The starting design is an 80-residue minibinder whose three helices lie against a mostly helical surface of the sulfurtransferase TusD from Candidatus Lokiarchaeota.

Target sequence: MFLINHYEKINKWYNFKIIGLDLKYLAQKMNEKMTELKKIFTIIIGDGAYTSERPYTMLRFAYTALLEEHKINIFLVEDGVFVGKKNQEPASYDNVGKWMKDVIEEGANVKACGVCMKARGISQDEFIDGIEKTTMNTLVEMCAEADNVLFS

Starting design: DELFEEEKPEYIMEAAEKAIKAAKKVMKSLKDLPPKERERKAAIIVNALVKFVEEAEKAKSMKELEKAGERFMKRLNQAA

Folding the sequences together gives this model.
């Protein structure tokens, strides 16, 4: 009885590993075919999280682009630095903070203008993990490398 | 967590089977799309399955496995 249960667990684990290897191979072949379609997008977000739907729309765009294996840079300027705050709990709007966490998890490179944060009294510890404050030099670099720049 | 680690192969295989079933349903819905759009969406579906398998393999609790499932469904819904 114990040997049968042990064998069954080993067999389940083995089957899971095989499934994973098959999927990774298929993904590799599909992604190699589409490599020339991959682009770099830089998205500049200037509106506050819930003062317009533009930050929400840009994060949805970024999420889909990341799932299609594009590179996404996001730079928060002006009131857009509020988009990066943790613990956002809107009553009626879709949670922009949750979308920001999701795009970071999918690999977005997210930076915030330190001068804009200071002007608004926002400290680093108020930001979602993974967002780094930086300077305009970083924004210039992000735009220079991008295939497309979107200012929202 | 101790019980999860002992039964993990069963939990993750069941979750993988459910994820593959959902992915196949979405994949079938792509058949009438233009070839380039179908290829893009199929890649999203397959990449979502790969990410799920990787996250499920690393899960240390049922809660972490459930979160991996939630992320998978959100990713899959972008292809639907």
């Amino acid at each position: 009885m114990f040997l049968i249960n042990h064998y069954e667990k080993i067999n389940k684990w083995y089957n899971f590993k095989i499934i994973g290897l098959d999927l990774k191979y298929l993904a590799q072949k599909m992604n190699e075919k589409m490599t020339e379609l991959k682009k770099i997008f830089t998205i500049i977000i200037g509106d506050g999280a819930y003062t317009s739907e533009r930050p929400y729309t840009m994060l949805r765009f970024a999420y889909t682009a990341l799932l299609e294996e594009h590179k996404i840079n996001i730079f928060l300027v002006e009131d857009g630095v509020f988009v990066g705050k943790k613990n956002q709990e809107p009553a009626s709007y879709d949670n922009v903070g949750k979308w920001m966490k999701d795009v970071i998890e999918e690999g977005a490179n997210v930076k915030a203008c330190g001068v804009c944060m200071k002007a608004r009294g926002i400290s680093q510890d108020e930001f979602i993990d993974g967002i780094e404050k930086t300077t305009m030099n970083t924004l210039v670099e992000m735009c220079a490398e991008a295939d497309n720049v979107l200012f929202s | 967590d101790e019980l999860f680690e002992e039964e993990k192969p069963e939990y993750i295989m069941e979750a993988a089977e459910k994820a593959i079933k959902a992915a196949k349903k979405v994949m079938k819905s792509l058949k009438d799309l233009p070839p380039k759009e179908r290829e893009r969406k199929a890649a999203i579906i397959v990449n979502a399955l790969v990410k799920f398998v990787e996250e499920a393999e690393k899960a240390k609790s049922m809660k972490e496995l459930e979160k991996a499932g939630e992320r998978f469904m959100k990713r899959l819904n972008q292809a639907a």

Binder helix 1 covers target Trp13, Phe16 and Ile19. Helix 2 runs from target Met30 past Leu23 to Phe16, and helix 3 meets target Tyr63, Leu67 and several acidic residues. All structures and binding outcomes here come from computation, not measurement.

## Trial 1: Position 56

Binder alanine 56, which rests against target Phe16, is changed to threonine. The design ranks far worse than the start, and the model cannot place it reliably. There is probably too little room beside the ring for a branched side chain.

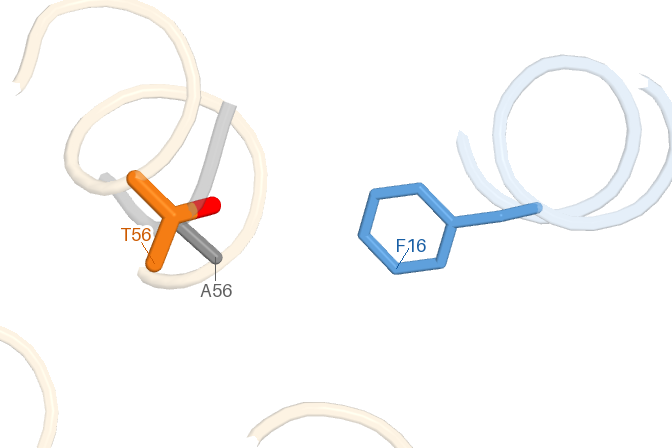
Alanine 56 to threonine beside target Phe16, with the old side chain gray, the new one orange and the target's residues blue. In every panel, a dashed line is a polar contact in that particular model; the text counts only contacts that most of the models share.

## Trial 2: Positions 9, 44 and 50

The edits are proline 9 to glutamine, isoleucine 44 to histidine and valine 50 to tryptophan. On the target, Pro9 touches Lys9 and Trp13, Ile44 touches Leu67 and Glu68, and Val50 touches Leu23 and Lys24. Predicted affinity decreases sharply, and no dependable complex emerges. Crowding by tryptophan is plausible, but any of the three could be responsible.

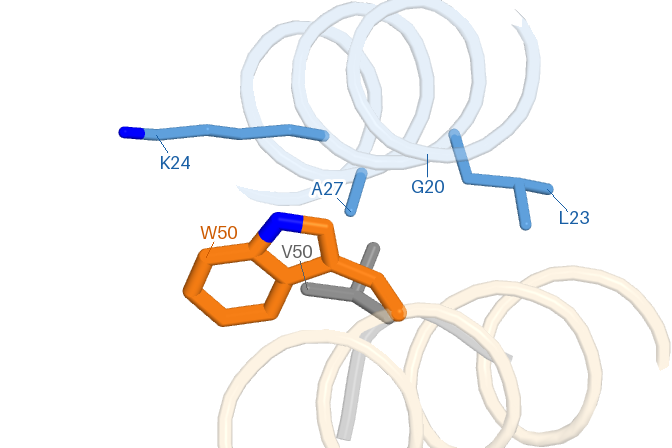
Valine 50 to tryptophan, with target Gly20, Leu23, Lys24 and Ala27.

## Trial 3: Position 20

Changing isoleucine 20 to leucine reshapes a contact with target Ile19. Predicted affinity is essentially unchanged, and the edit is dropped. Leucine reaches the same residue, suggesting that either branching pattern fits.

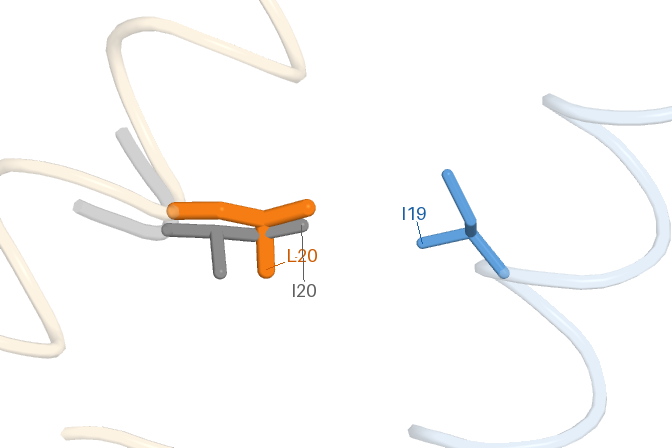
Isoleucine 20 to leucine beside target Ile19.

## Trial 4: Position 53

Binder valine 53, another neighbor of target Phe16, is changed to methionine. The design ranks about level with the start and is not kept. Methionine also reaches target Ile19 and Gly20, while binder Met13 loses target Lys12, perhaps offsetting the gain.

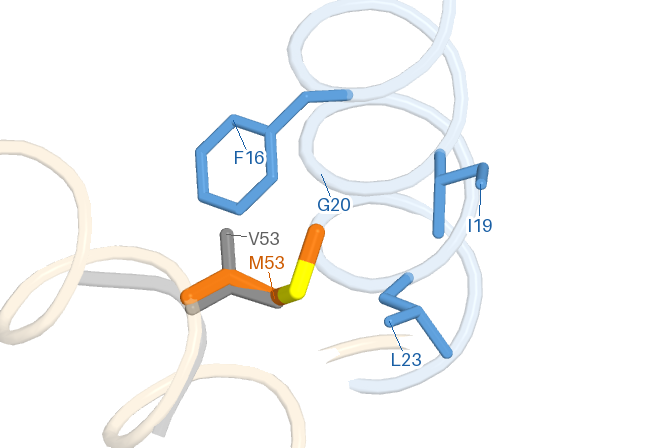
Valine 53 to methionine, with target Phe16, Ile19, Gly20 and Leu23.

## Trial 5: Position 7

Changing glutamate 7 to lysine reverses a charge that pairs with target Lys9. Predicted affinity holds steady. The salt bridge disappears, as does binder Pro9's contact with that lysine, so these interactions appear to contribute little.

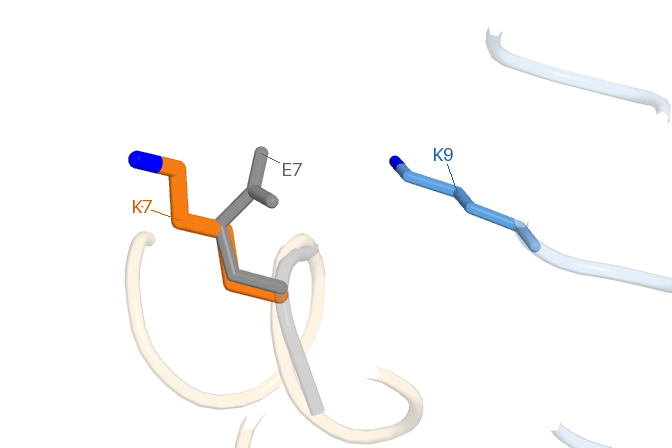
Glutamate 7 to lysine near target Lys9.

## Trial 6: Positions 49, 54 and 71

This trial changes leucine 49 to methionine, glutamate 54 to aspartate and arginine 71 to tyrosine. The old residues meet target Leu23, Lys24 and Glu105, respectively. The variant underperforms in silico.

Each position keeps its partner, with Asp54 gaining a salt bridge and Tyr71 lacking the arginine's. Among other shifts, binder Met13 loses target Asn15 and Ile19, and binder Ala56 loses target Phe16. Looser hydrophobic packing may be the cost, though no edit is isolated.

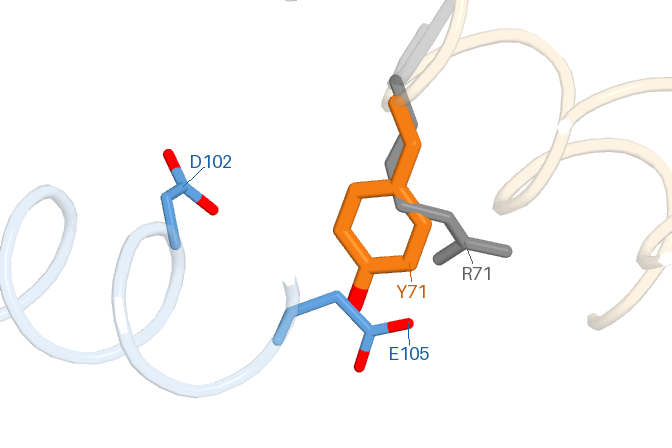
Arginine 71 to tyrosine, with target Asp102 and Glu105.

## Trial 7: Positions 12, 51 and 78

The edits are isoleucine 12 to tyrosine, lysine 51 to valine and glutamine 78 to leucine. Ile12 lies against target Trp13 and Phe16, Lys51 pairs with target Glu106, and Gln78 hydrogen-bonds to target Thr64. By the model, this design is far less likely to bind, and its placement is uncertain. Losing polar partners while enlarging a packed side chain may be too disruptive.

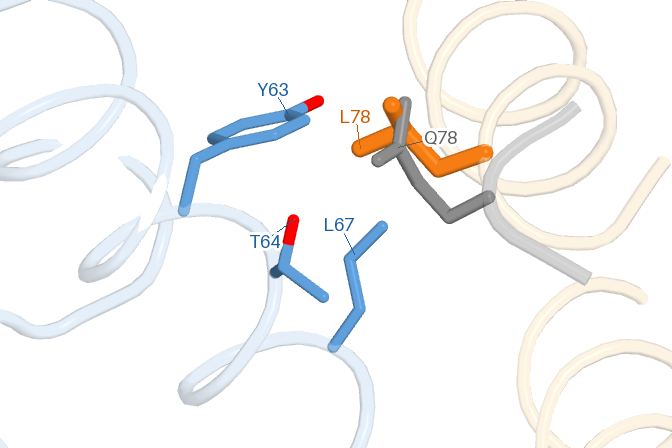
Glutamine 78 to leucine, with target Tyr63, Thr64 and Leu67.

## Trial 8: Positions 10 and 36

Glutamate 10 to tyrosine accompanies lysine 36 to isoleucine. Glu10 touches target Lys12, whereas Lys36 has no lasting target partner. The ranking hardly moves, and neither edit is kept. Tyrosine hydrogen-bonds to target Asn5 and Glu8, but binder Asn47 loses its bond to target Glu69. The new bonds may merely replace bonds to water.

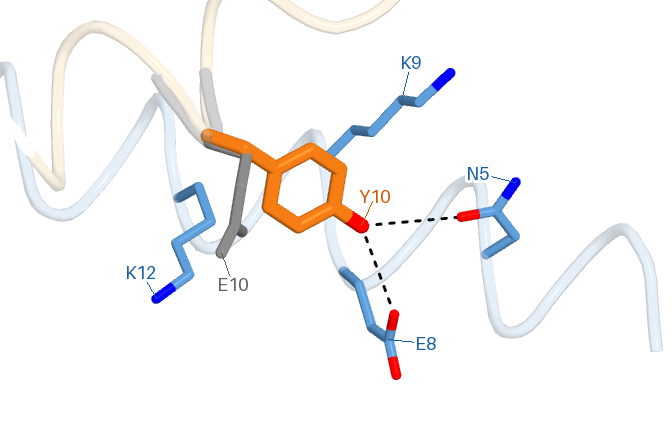
Glutamate 10 to tyrosine, with target Asn5, Glu8, Lys9 and Lys12.

## Trial 9: Position 7

Glutamate 7 to arginine again replaces the partner of target Lys9. Predicted affinity stays about the same. Arginine finds no stable target contact, supporting the inference that the original salt bridge is dispensable.

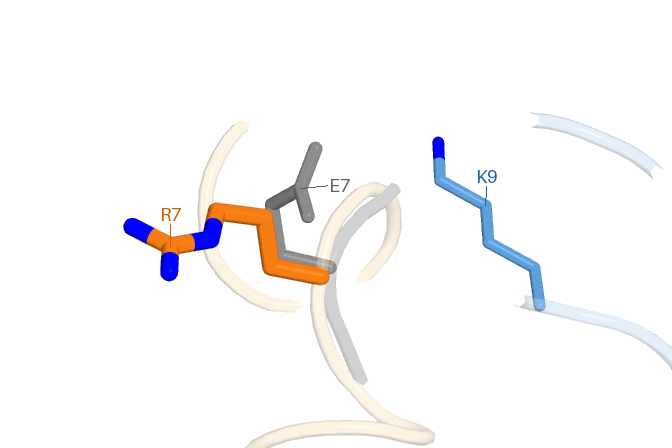
Glutamate 7 to arginine near target Lys9.

## Trial 10: Position 16

Binder alanine 16, which touches target Phe16, is changed to tyrosine. The design ranks worse, so the start remains the running best. Tyrosine meets target Ile19 instead, and binder Ala56 also loses target Phe16. The large, rigid ring may disturb the fit there.

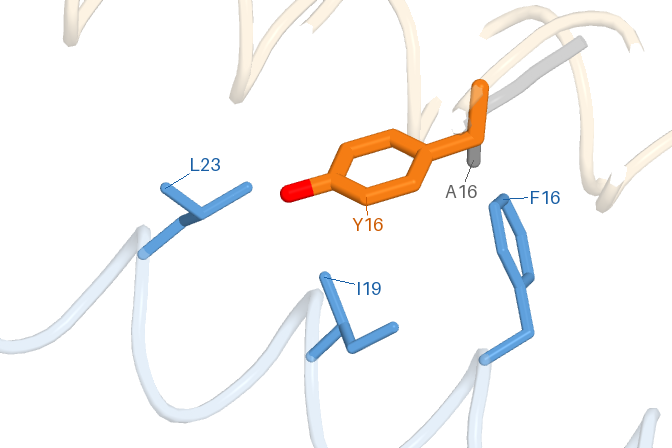
Alanine 16 to tyrosine, with target Phe16, Ile19 and Leu23.

## Trial 11: Position 44

Isoleucine 44 to valine shortens a side chain lying against target Leu67 and Glu68. Predicted affinity increases, making this the running best. Valine keeps both contacts, and binder Arg40 now reaches target Glu68. The smaller residue may let helix 2 settle more comfortably.

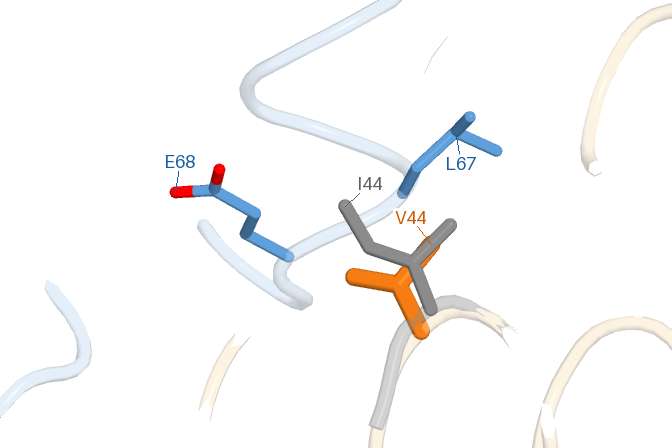
Isoleucine 44 to valine, with target Leu67 and Glu68.

## Trial 12: Position 78

Binder glutamine 78, which touches target Tyr63 and Leu67 and hydrogen-bonds to Thr64, is changed to histidine. The result ranks alongside the running best and is set aside. Histidine preserves these interactions and adds packing against Thr64, apparently acting as a close substitute.

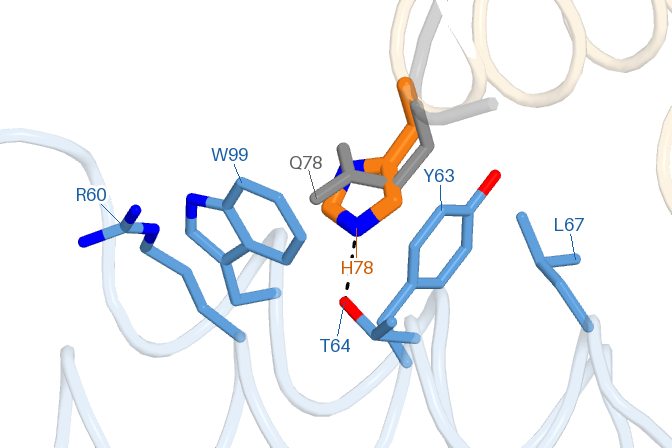
Glutamine 78 to histidine, with target Arg60, Tyr63, Thr64, Leu67 and Trp99.

## Trial 13: Positions 50 and 78

Valine 50 to alanine joins glutamine 78 to histidine. Val50 touches target Leu23 and Lys24, and Gln78 bonds to target Thr64. Predicted affinity is lower, and the pair is dropped.

Histidine behaves as before, but Ala50 retains only target Leu23. Binder Glu54 also loses target Lys24, and target Glu69 trades binder Asn47 for Lys51. Since histidine alone is neutral, reduced packing at position 50 is the likelier cause in this background.

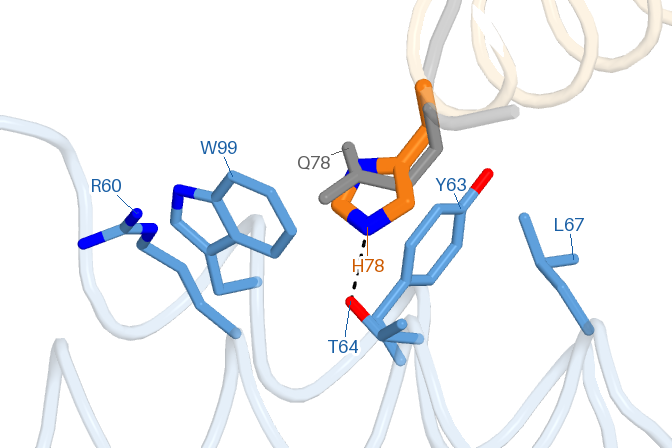
Glutamine 78 to histidine among target Arg60, Tyr63, Thr64, Leu67 and Trp99.

## Trial 14: Positions 16, 43 and 63

The edits are alanine 16 to leucine, alanine 43 to phenylalanine and lysine 63 to serine. Ala16 touches target Phe16, Ala43 touches target Met30, and Lys63 makes no persistent target contact. The design outperforms the running best in silico, and all three edits carry forward.

Unlike the earlier tyrosine, Leu16 holds both target Phe16 and Ile19. Phe43 spreads across target Ala27, Met30, Asn31, Met34, Glu68 and Glu69. Better filling of these sites probably helps, although the contributions cannot be separated.

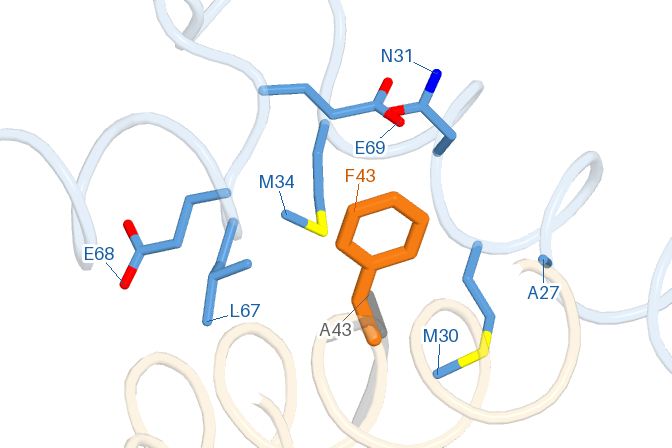
Alanine 43 to phenylalanine, with target residues including Met30, Asn31, Met34 and Glu68.

## Trial 15: Positions 9, 12 and 49

This trial changes proline 9 to isoleucine, isoleucine 12 to leucine and leucine 49 to tyrosine. On the target, Pro9 meets Lys9 and Trp13, Ile12 meets Trp13 and Phe16, and Leu49 meets Leu23. Predicted affinity is far lower, so none is kept.

Ile9 loses target Trp13 and Leu12 loses target Phe16. Tyr49 extends to target Ile19 and Gly20 and hydrogen-bonds to the Phe16 backbone. These additions seemingly cannot make up for disturbed packing around the target's aromatic rings.

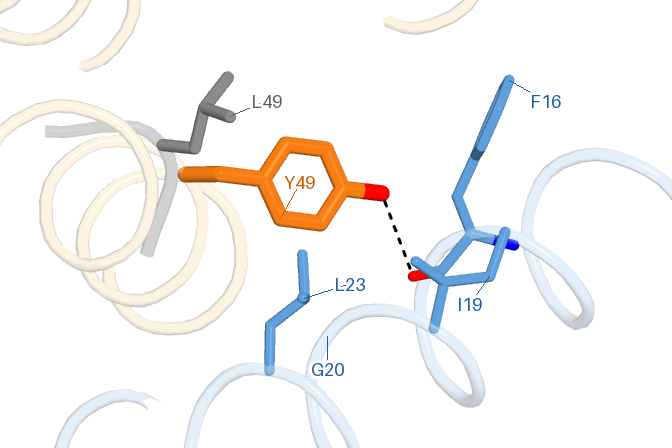
Leucine 49 to tyrosine, with target Phe16, Ile19, Gly20 and Leu23.

## Trial 16: Positions 50 and 78

Valine 50 to alanine and glutamine 78 to histidine are applied to the current running best. Val50 still touches target Leu23 and Lys24, and Gln78 still bonds to target Thr64. The design ranks better and becomes the running best.

His78 preserves the hydrogen bond, while Ala50 now retains target Lys24 instead of Leu23. Binder Glu57 gains a salt bridge to target Lys24, and target Glu69 gains one to binder Lys51 without losing Asn47. The edits from trial 14 may seat helix 2 differently, which could explain the reversal from trial 13.

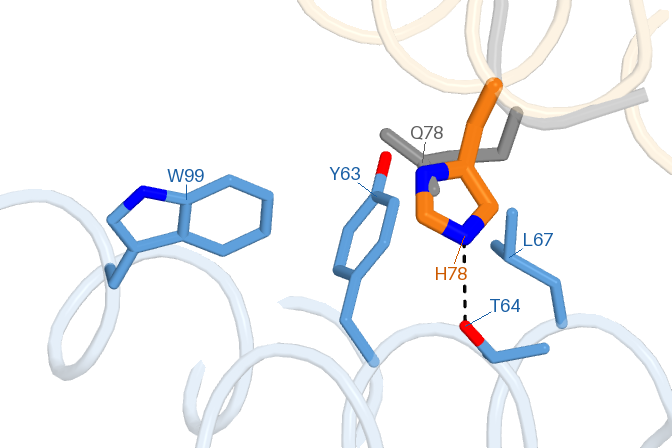
Glutamine 78 to histidine, with target Tyr63, Thr64, Leu67 and Trp99.

## Trial 17: Position 43

Phenylalanine 43 to methionine replaces the ring touching target Met30, Asn31, Met34, Glu68 and Glu69. The variant underperforms in silico and is dropped. Methionine keeps all but Glu69, and binder Asn47 moves its hydrogen bond from target Glu69 to Asn31. A broad ring appears to fill this site better than a flexible chain.

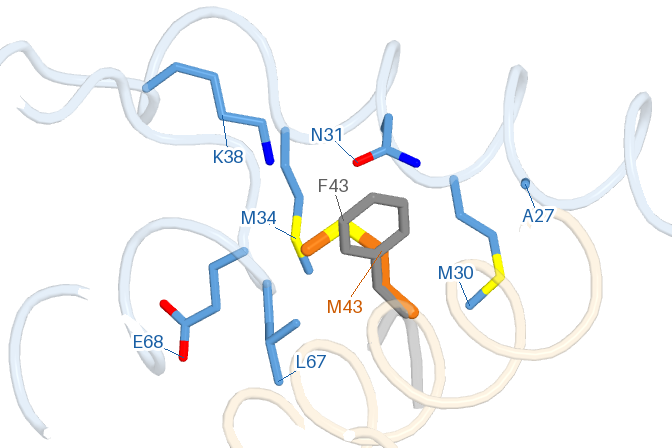
Phenylalanine 43 to methionine, with target residues including Met30, Asn31, Met34 and Glu68.

## What the predictions favor

The overall best is the design from trial 16: DELFEEEKPEYIMEALEKAIKAAKKVMKSLKDLPPKERERKAFVIVNALAKFVEEAEKAKSMSELEKAGERFMKRLNHAA

It carries Leu16, Phe43, Val44, Ala50, Ser63 and His78, ranks far better than the start, and has a confidently predicted interface.

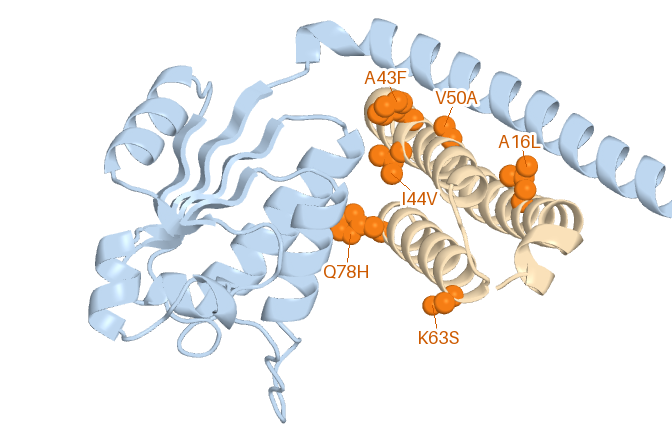
The final complex, with the target pale blue, the binder pale orange and side chains that differ from the start as orange spheres.

The predictions favor a close nonpolar fit around target Trp13, Phe16, Ile19 and Leu23, supplied by binder Pro9, Ile12, Met13, Leu16, Leu49, Val53 and a small Ala56. They also favor an aromatic ring at binder position 43, against target Met30 and Met34, and a compact valine at 44.

Around this core, the best design pairs binder Lys51, Lys74 and Arg75 with target acids, binder Glu57 with target lysines, and binder Asn47 with target Glu69. Either glutamine or histidine at 78 supplies the hydrogen bond to target Thor64, while the charge at binder position 7 matters little.

The clearest things to avoid in the binder are threonine at 56, tyrosine at 16 and methionine in place of Phe43. Large aromatics at 12, 49 and 50 are suspect too, though they are tested only in combinations. Alanine at 50, paired with His78, is favored only once Leu16, Phe43 and Ser63 are present, so it should be judged afresh in any other background.